The nanobody covered a surface of the bacterial Mu-like prophage FluMu N-terminal domain-containing protein formed by two helical stretches and the acidic loop between them. Structures and outcomes were all computed rather than measured, with each change in binding reflecting how a structure prediction model rated the interface.

Target sequence: MAKELVKLKALGRIDYNGGVYIPGTEEDTFDCDPVEASRLKELGVAVDAVAAQVAPPPPPGPTAAALEAQKQKDLELQAQNDLLAKIAEAATREEIHDLLPESEPVDADFSARLTAAFQTRLAELEA

Starting nanobody: QVQLVESGGGLVQPGGSLRLSCAASGFTFSRYAMSWVRQAPGEGFEWVSSITWFGFTIDGDSAKGRFTTSRDDAKNTLYLQMSNLQPEDTGVYYCATLGGRRRLGGGSSWGQGTQVTVSS

A model of the two together, with the target as the first chain:
């Protein structure tokens, strides 16, 4: 009678016709009669296994954690630029020495910019 | 567990030379700025020089033109080559990380020092 089945992919655990279908396993697709397939899709627990070419969901908006992370990154960049400016304006070897970090920065781009700023200003003060 | 061990001090006549060494362990030496500081008898500490992790030196006024600071990262060793020594250079010479230098008189970021005496 109803011989044309619909192939579905489970989005949650589905028990159907004595089978158990669990998403993310090798057995997460199954054949289903069209009426029940429509019901499972309407419930949001399965989709057509013939890869529905839906657009990806839009990215979520920024979370509070993501906004705080961006704020901290902006503060760090400002602090880096402030230090580079202070180095460029240093009038004495002692001021340069007081601005020097104890150790190499882990951020390679900042480390290179810092090194160049120190080398340039020290050369200017020795001239 | 930071260790800094100075050596190479001694008695020398005015105009003489000495080479100090500082053996470092317990940290990644090549990533740190290092300093030499000294203390004359009855005096406070005086910054002698610093050297960056990229090999550039910043000399204090007492060292400029007479002392050369260097490092060998493969040997975890800091050096101070002193020349044309004068009696006012007499004192105990300490090796420090830059942070230890900024906390003068304290911390495990200092060595025990090596005595330099310049006397006729």
């Amino acid at each position: 009678m109803a011989k044309e089945l619909v192939k579905l992919k489970a989005l949650g655990r589905i028990d159907y016709n004595g089978g158990v279908y669990i998403p993310g396993t090798e057995e997460d697709t199954f054949d289903c009669d069209p009426v029940e397939a429509s019901r499972l899709k309407e419930l949001g627990v399965a989709v057509d296994a013939v890869a529905a070419q839906v657009a990806p969901p839009p990215p979520p908006g920024p979370t509070a954690a993501a906004l705080e992370a961006q704020k901290q990154k902006d503060l760090e960049l400002q602090a880096q630029n402030d230090l580079l400016a202070k180095i460029a304006e240093a009038a004495t070897r002692e001021e340069i020495h007081d601005l020097l970090p104890e150790s190499e920065p882990v951020d390679a781009d900042f480390s290179a910019r810092l090194t160049a700023a120190f080398q340039t200003r020290l050369a200017e003060l020795e001239a | 567990q930071v260790q800094l061990v100075e050596s190479g001090g001694g008695l020398v006549q005015p105009g003489g030379s000495l080479r100090l060494s500082c053996a470092a362990s317990g940290f990644t030496f090549s990533r740190y700025a290092m300093s030499w500081v000294r203390q004359a008898p009855g005096e406070g500490f005086e910054w002698v020089s610093s050297i960056t992790w990229f090999g550039f030196t910043i000399d204090g006024d007492s060292a400029k033109g007479r002392f050369t600071t260097s490092r060998d990262d493969a040997k975890n060793t800091l050096y101070l080559q002193m020349s044309n020594l004068q009696p006012e250079d007499t004192g105990v010479y300490y090796c420090a990380t830059l942070g230890g230098r900024r906390r003068l008189g304290g911390g495990s970021s200092w060595g025990q020092g090596t005595q330099v005496t310049v006397s006729s």

Numbering is sequential along each chain and follows no antibody scheme. Each round mutated the best binder so far, called the parent.

## Round 1

The mutations were R to N at position 31, S to L at 50 and R to N at 103. These residues had, respectively, hydrogen-bonded to target E104, hydrogen-bonded to H97 and grazed E102.

Predicted affinity decreased. Binder N31 kept only the backbone-to-backbone bond, N103 made no steady contact, and L50 packed against target H97 and L100. The added packing probably did not repay the lost hydrogen bonds.

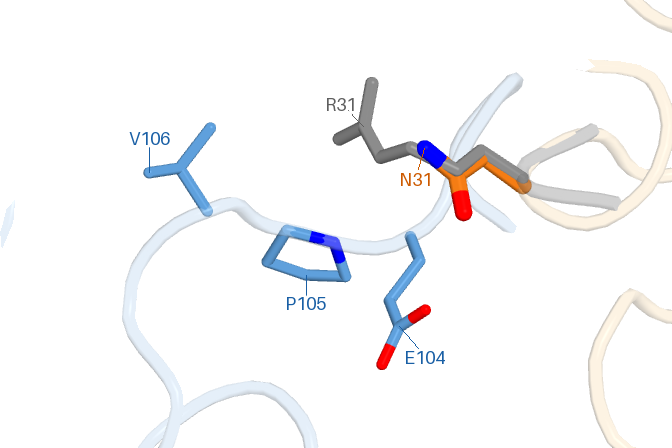
R to N at 31 near target E104 and P105, with the old side chain gray, the new orange and the target blue. In every panel, a dashed line is a polar contact in that particular model; only those that persist from model to model count as bonds in the text.

## Round 2

F became A at position 54, G became Q at 99 and R became Y at 101. The phenylalanine had rested on target T115, F118 and Q119, the glycine had grazed E102, and the arginine had lain against H97.

The variant ranked higher and became the parent. Binder A54 scarcely reached the target, Q99 packed against target E102, and Y101 against target H97. Binder W53 gained a hydrogen bond to target S111, perhaps because its smaller neighbor let it settle differently.

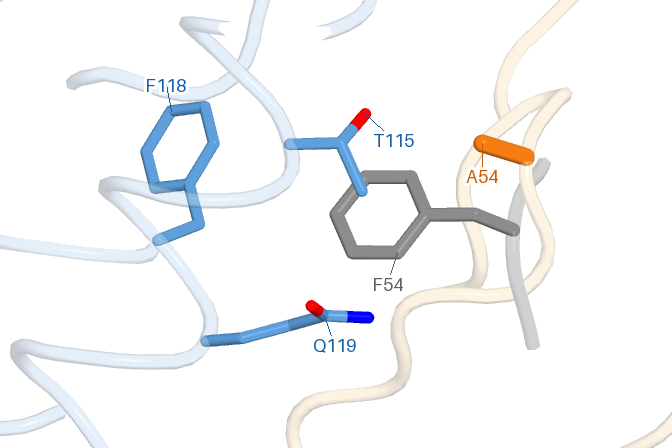
F to A at 54 near target T115, F118 and Q119.

## Round 3

This round changed L to R at position 98, Q to Y at 99 and R to S at 102. All had touched target E102. The leucine also met target L100, and the arginine bonded to the backbone of H97, D98 and L100.

The design came out behind in the prediction. Binder R98 took over some backbone bonds, but Y99 only brushed the target and S102 lost steady contact. Losing the arginine's salt bridge to target E102 plausibly contributed.

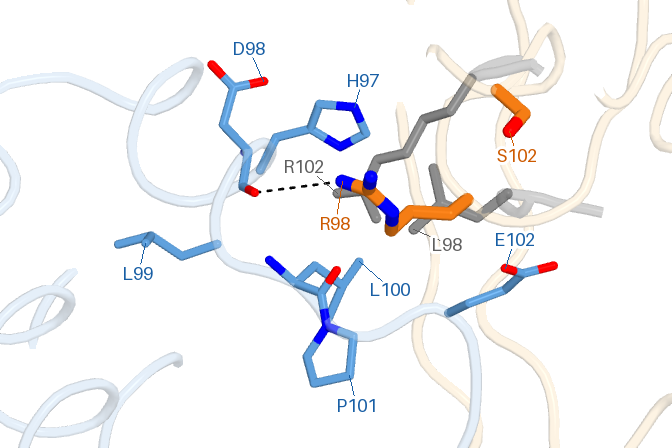
L to R at 98 and R to S at 102 beside target H97 through E102.

## Round 4

A changed to G at position 33, T to I at 52 and L to K at 98. The alanine had paired with the backbone of target E102, and the others had contacted L100.

Predicted affinity fell sharply. Binder G33 kept its pairing, I52 reached target F118, and K98 bonded to target backbone. However, binder W47 and W53 lost their hydrogen bonds, suggesting a disturbed fit.

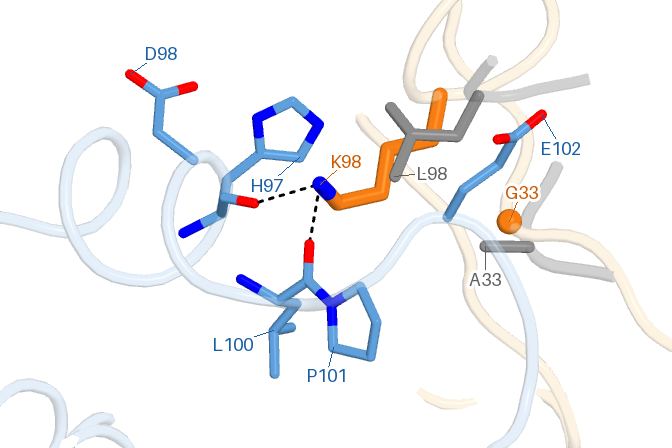
L to K at 98 and A to G at 33 near target H97, L100 and E102.

## Round 5

The mutations were R to G at position 31, W to L at 53 and Q to N at 99. On the target, the arginine had bonded to E104, the tryptophan had covered P101, S103, E104 and P105, and the glutamine had touched E102.

The variant ranked far lower. Binder N99 gained a hydrogen bond, but G31 lost its bonds and L53 reached only target S103 and E104. Leucine probably could not replace the broad, hydrogen-bonding indole ring.

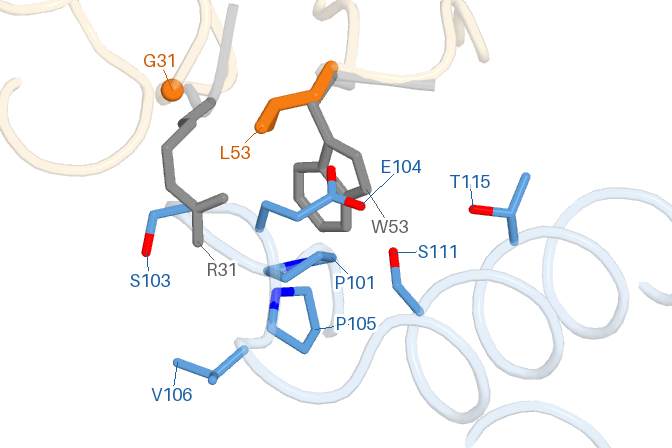
W to L at 53 and R to G at 31 near target P101, E104 and S111.

## Round 6

A became S at positions 33 and 54, and F became L at 56. The alanines had contacted target E102 and, faintly, T115, while the phenylalanine had covered L100, F118, Q119 and L122.

The set was predicted to be harmless but no better, so the parent stayed. Binder S33 added a bond to the backbone of target P101. Binder L56 lost target L100 while binder I58 picked it up, possibly evening the exchange.

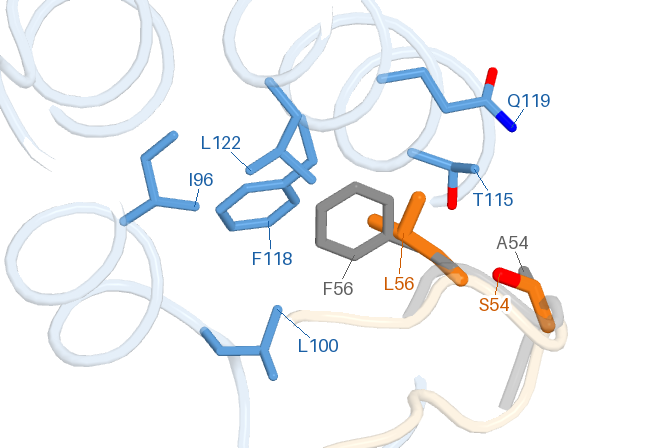
F to L at 56 and A to S at 54 near target T115, F118 and Q119.

## Round 7

Here I changed to T at position 58, L to T at 98 and Y to L at 101. The isoleucine had packed against target R93, I96 and H97, the leucine against L100 and E102, and the tyrosine against H97.

The mutations were expected to reduce affinity greatly. The binder could not be placed reliably, leaving its contacts unknown. Reduced hydrophobic surface was one possible cause.

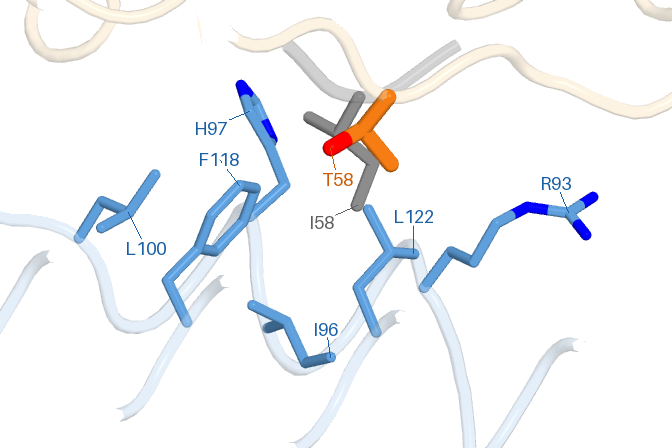
I to T at 58 with target R93, I96 and H97.

## Round 8

The mutations were A to H at position 33, W to H at 53 and Q to Y at 99. The alanine and glutamine had touched target E102, and the tryptophan had spanned the loop and bonded to S111.

The design came out far behind in the prediction. Binder H53 touched only target E104, and binder H33 traded its pairing with target E102 for contacts with L100 and P101. Both changes probably loosened the hold on the loop.

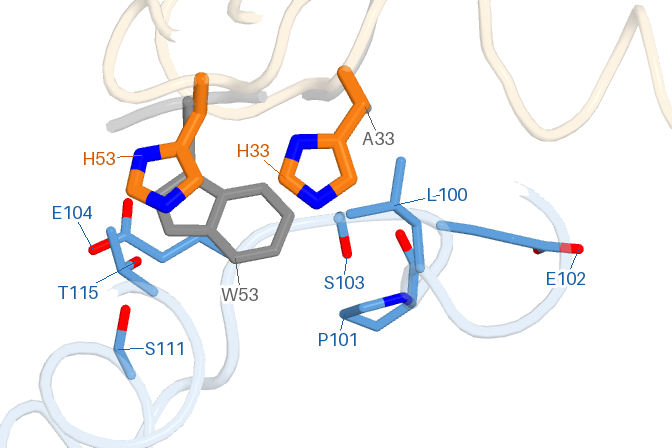
W to H at 53 and A to H at 33 beside target L100 through E104.

## Round 9

F became V at position 56, Q became G at 99 and G became S at 100. The phenylalanine had covered target L100, F118, Q119 and L122, the glutamine had touched E102, and the glycine had no steady partner.

Predicted affinity increased, and this design became the parent. Binder V56 kept only target Q119, while G99 and S100 made little or no contact. Binder I58 gained target L100 and L122, and binder R103 formed a salt bridge with target E102. The smaller side chains may have made room for these neighbors.

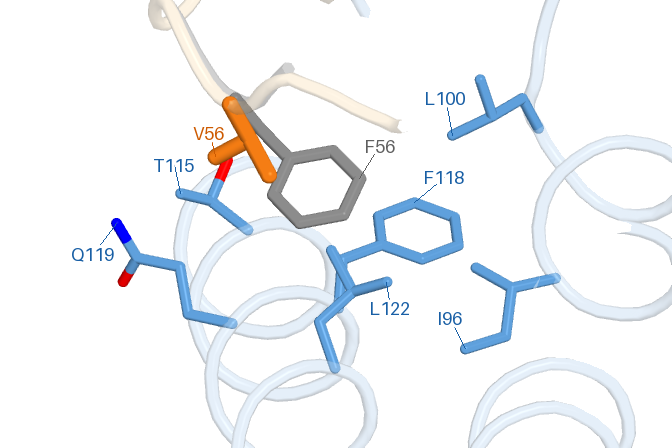
F to V at 56 near target L100, Q119 and L122.

## Round 10

This round changed W to L at position 53, A to Q at 54 and G to Y at 99. The tryptophan had engaged the target's loop and S111, the alanine T115, and the glycine, faintly, E102.

The combination was predicted to be very harmful. Binder Q54 bonded to target S111 and Y99 met target E102, but these gains apparently could not offset the reduced loop coverage of binder L53.

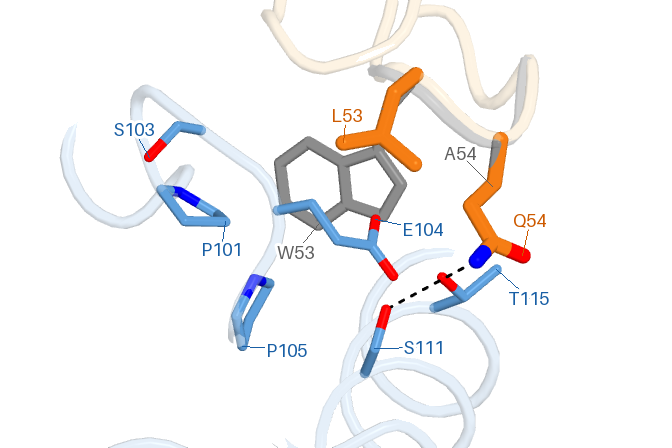
W to L at 53 and A to Q at 54 near target E104, S111 and T115.

## Round 11

S became T at position 35, V became D at 56 and L became P at 98. The serine had grazed target H97, the valine had touched Q119, and the leucine H97 and L100.

The variant ranked lower. Binder T35 remained marginal and D56 bonded to target Q119, while P98 left target H97. Proline's constrained backbone may have shifted the fit, since binder T52, W53 and A54 also lost contacts.

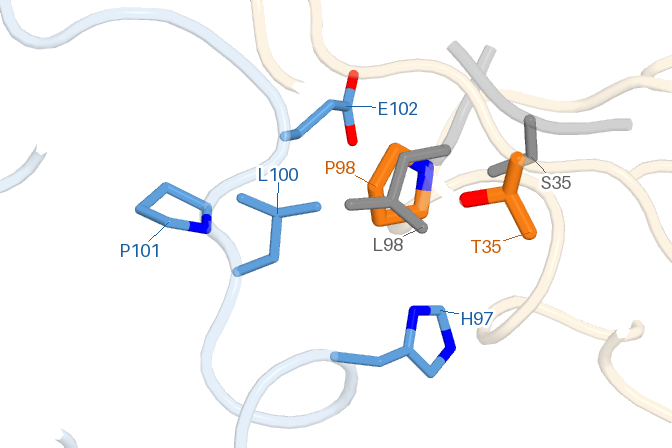
L to P at 98 and S to T at 35 near target H97 and L100.

## Round 12

The mutations were R to K at position 31, I to L at 58 and Y to L at 101. The arginine had paired with target E104, the isoleucine had contacted R93, I96, H97, L100 and L122, and the tyrosine H97.

Predicted affinity decreased. Binder K31 gained a salt bridge to target E104, but binder L58 lost target R93, and binder L101 had no steady contact. The lost packing likely outweighed the new charge pair.

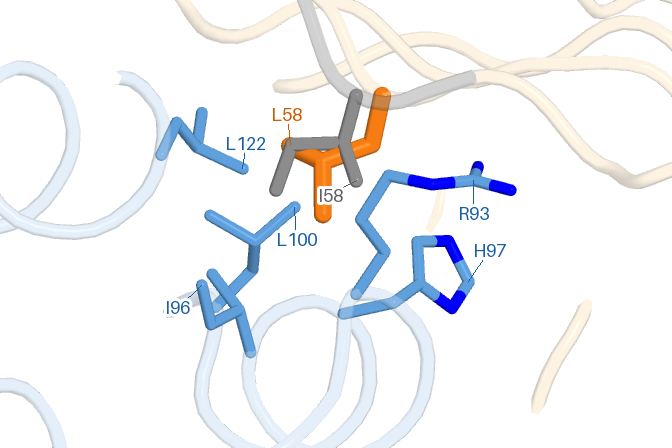
I to L at 58 near target R93, I96 and H97.

## Round 13

W changed to H at position 53, I to L at 58 and R to K at 102. The tryptophan had covered the target's loop, the isoleucine had bridged its helices, and the arginine had bonded to its backbone and E102.

The design ranked far lower. Binder H53 kept the bond to target S111 but lost most loop packing, suggesting that this bond alone was insufficient. Binder L58 lost target L100, and binder K102 lost target H97 and E102.

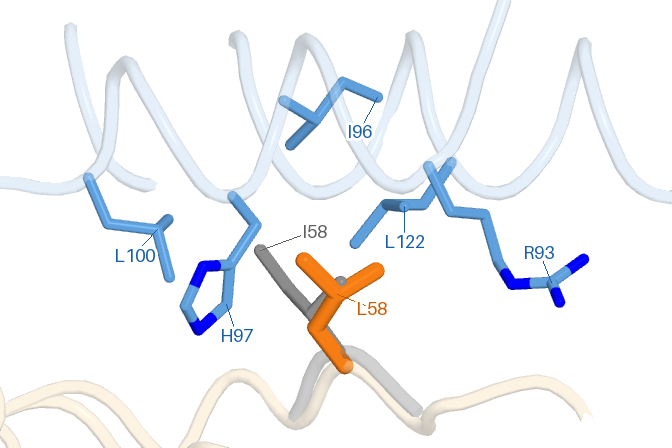
I to L at 58 near target H97, L100 and L122.

## Round 14

A became Y at position 33, W became G at 53 and D became Q at 59. The alanine and aspartate had bonded through their backbones to target E102 and R93, and the tryptophan had lain across the loop.

These mutations were expected to reduce affinity. Both backbone bonds survived, and binder Y33 spread over target L100 through E104, perhaps partly replacing the missing indole.

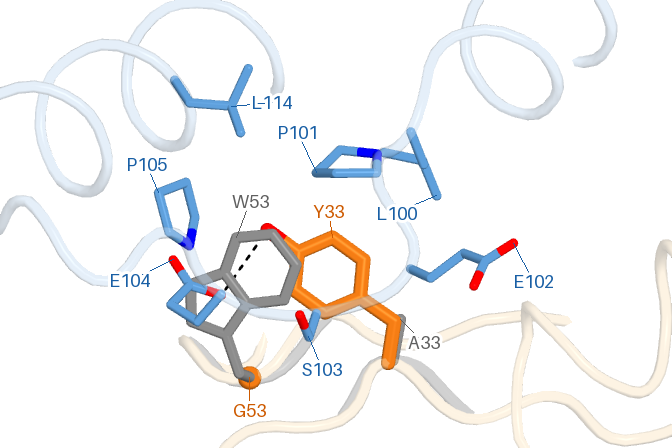
A to Y at 33 and W to G at 53 beside target L100 through P105.

## Round 15

The mutations were V to Y at position 56, G to Y at 99 and Y to E at 101. The old residues had touched target Q119, E102 (faintly) and H97, respectively.

Predicted affinity dropped steeply. Each replacement contacted the same partner, with binder Y56 and E101 adding hydrogen bonds, but binder W53, A54 and I58 lost contacts. The added bulk may have displaced them.

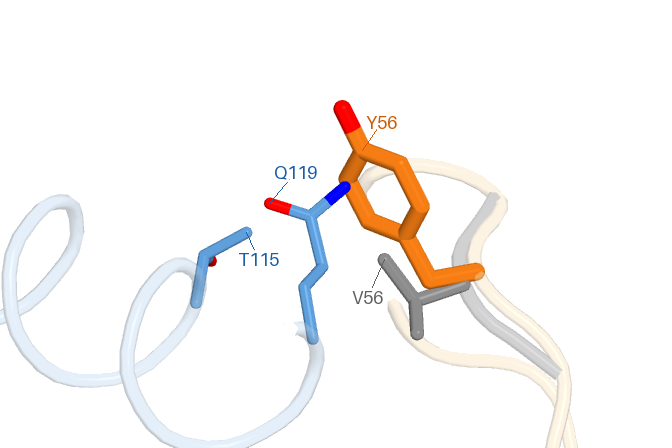
V to Y at 56 near target T115 and Q119, with the old binder laid onto the new pose.

## Round 16

Here I became L at position 58, G became K at 99 and Y became R at 101. The isoleucine had bridged the target's helices, the glycine had grazed its E102, and the tyrosine had rested on its H97.

The variant came out far behind in the prediction. Binder L58 lost target R93, and binder R101 made only glancing contact. Binder K99 bonded to the backbone of target D98 and L100, possibly competing with binder R102, which lost bonds to target H97 and D98.

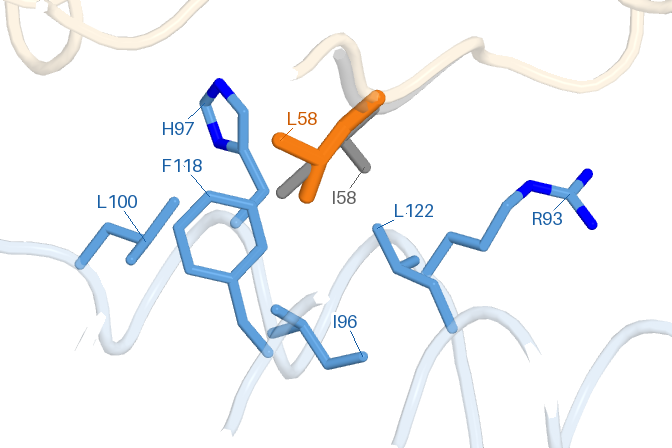
I to L at 58 near target R93, F118 and L122.

## Round 17

S changed to N at position 50, V to M at 56 and I to V at 58. The serine had bonded to target H97, the valine had touched Q119, and the isoleucine had reached from R93 and H97 to L122.

The set was predicted to be strongly harmful. Binder N50 kept the bond and M56 packed more widely, but V58 lost target R93 and H97. Binder W47 also lost its bond to that histidine, so a poorer fit there was a likely cause.

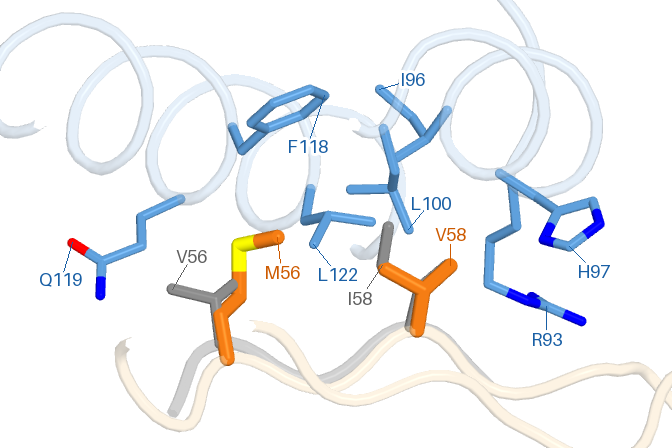
I to V at 58 and V to M at 56 near target R93, H97 and Q119.

## The resulting design

The best design came from round 9 and ranked far higher than the start. It carried F to A at position 54, F to V at 56, G to S at 100 and R to Y at 101, with position 99 back to glycine.

Final nanobody: QVQLVESGGGLVQPGGSLRLSCAASGFTFSRYAMSWVRQAPGEGFEWVSSITWAGVTIDGDSAKGRFTTSRDDAKNTLYLQMSNLQPEDTGVYYCATLGSYRRLGGGSSWGQGTQVTVSS

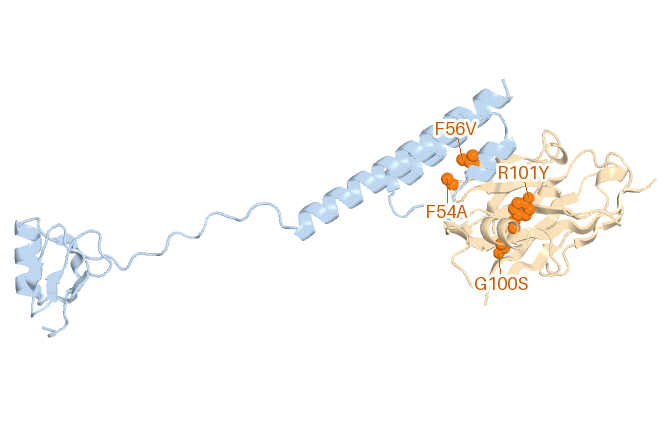
The final complex, with the target pale blue, the binder pale orange and side chains that differ from the start as orange spheres.

Because mutations came in groups, individual preferences remained inferences. Along the target's loop, the predictions favored backbone pairing from binder positions 31 and 33, a broad tryptophan at 53, and arginines at 102 and 103 facing target E102. Around target H97 and L100, they favored a binder with hydrophobic I58 and L98, aromatic W47 and Y101, and a small polar S50.

Small side chains suited binder positions 54, 56 and 99. The predictions disfavored sets that replaced binder W53, I58, L98, Y101 or R102, even with similar residues, and new contacts rarely compensated for disturbing these.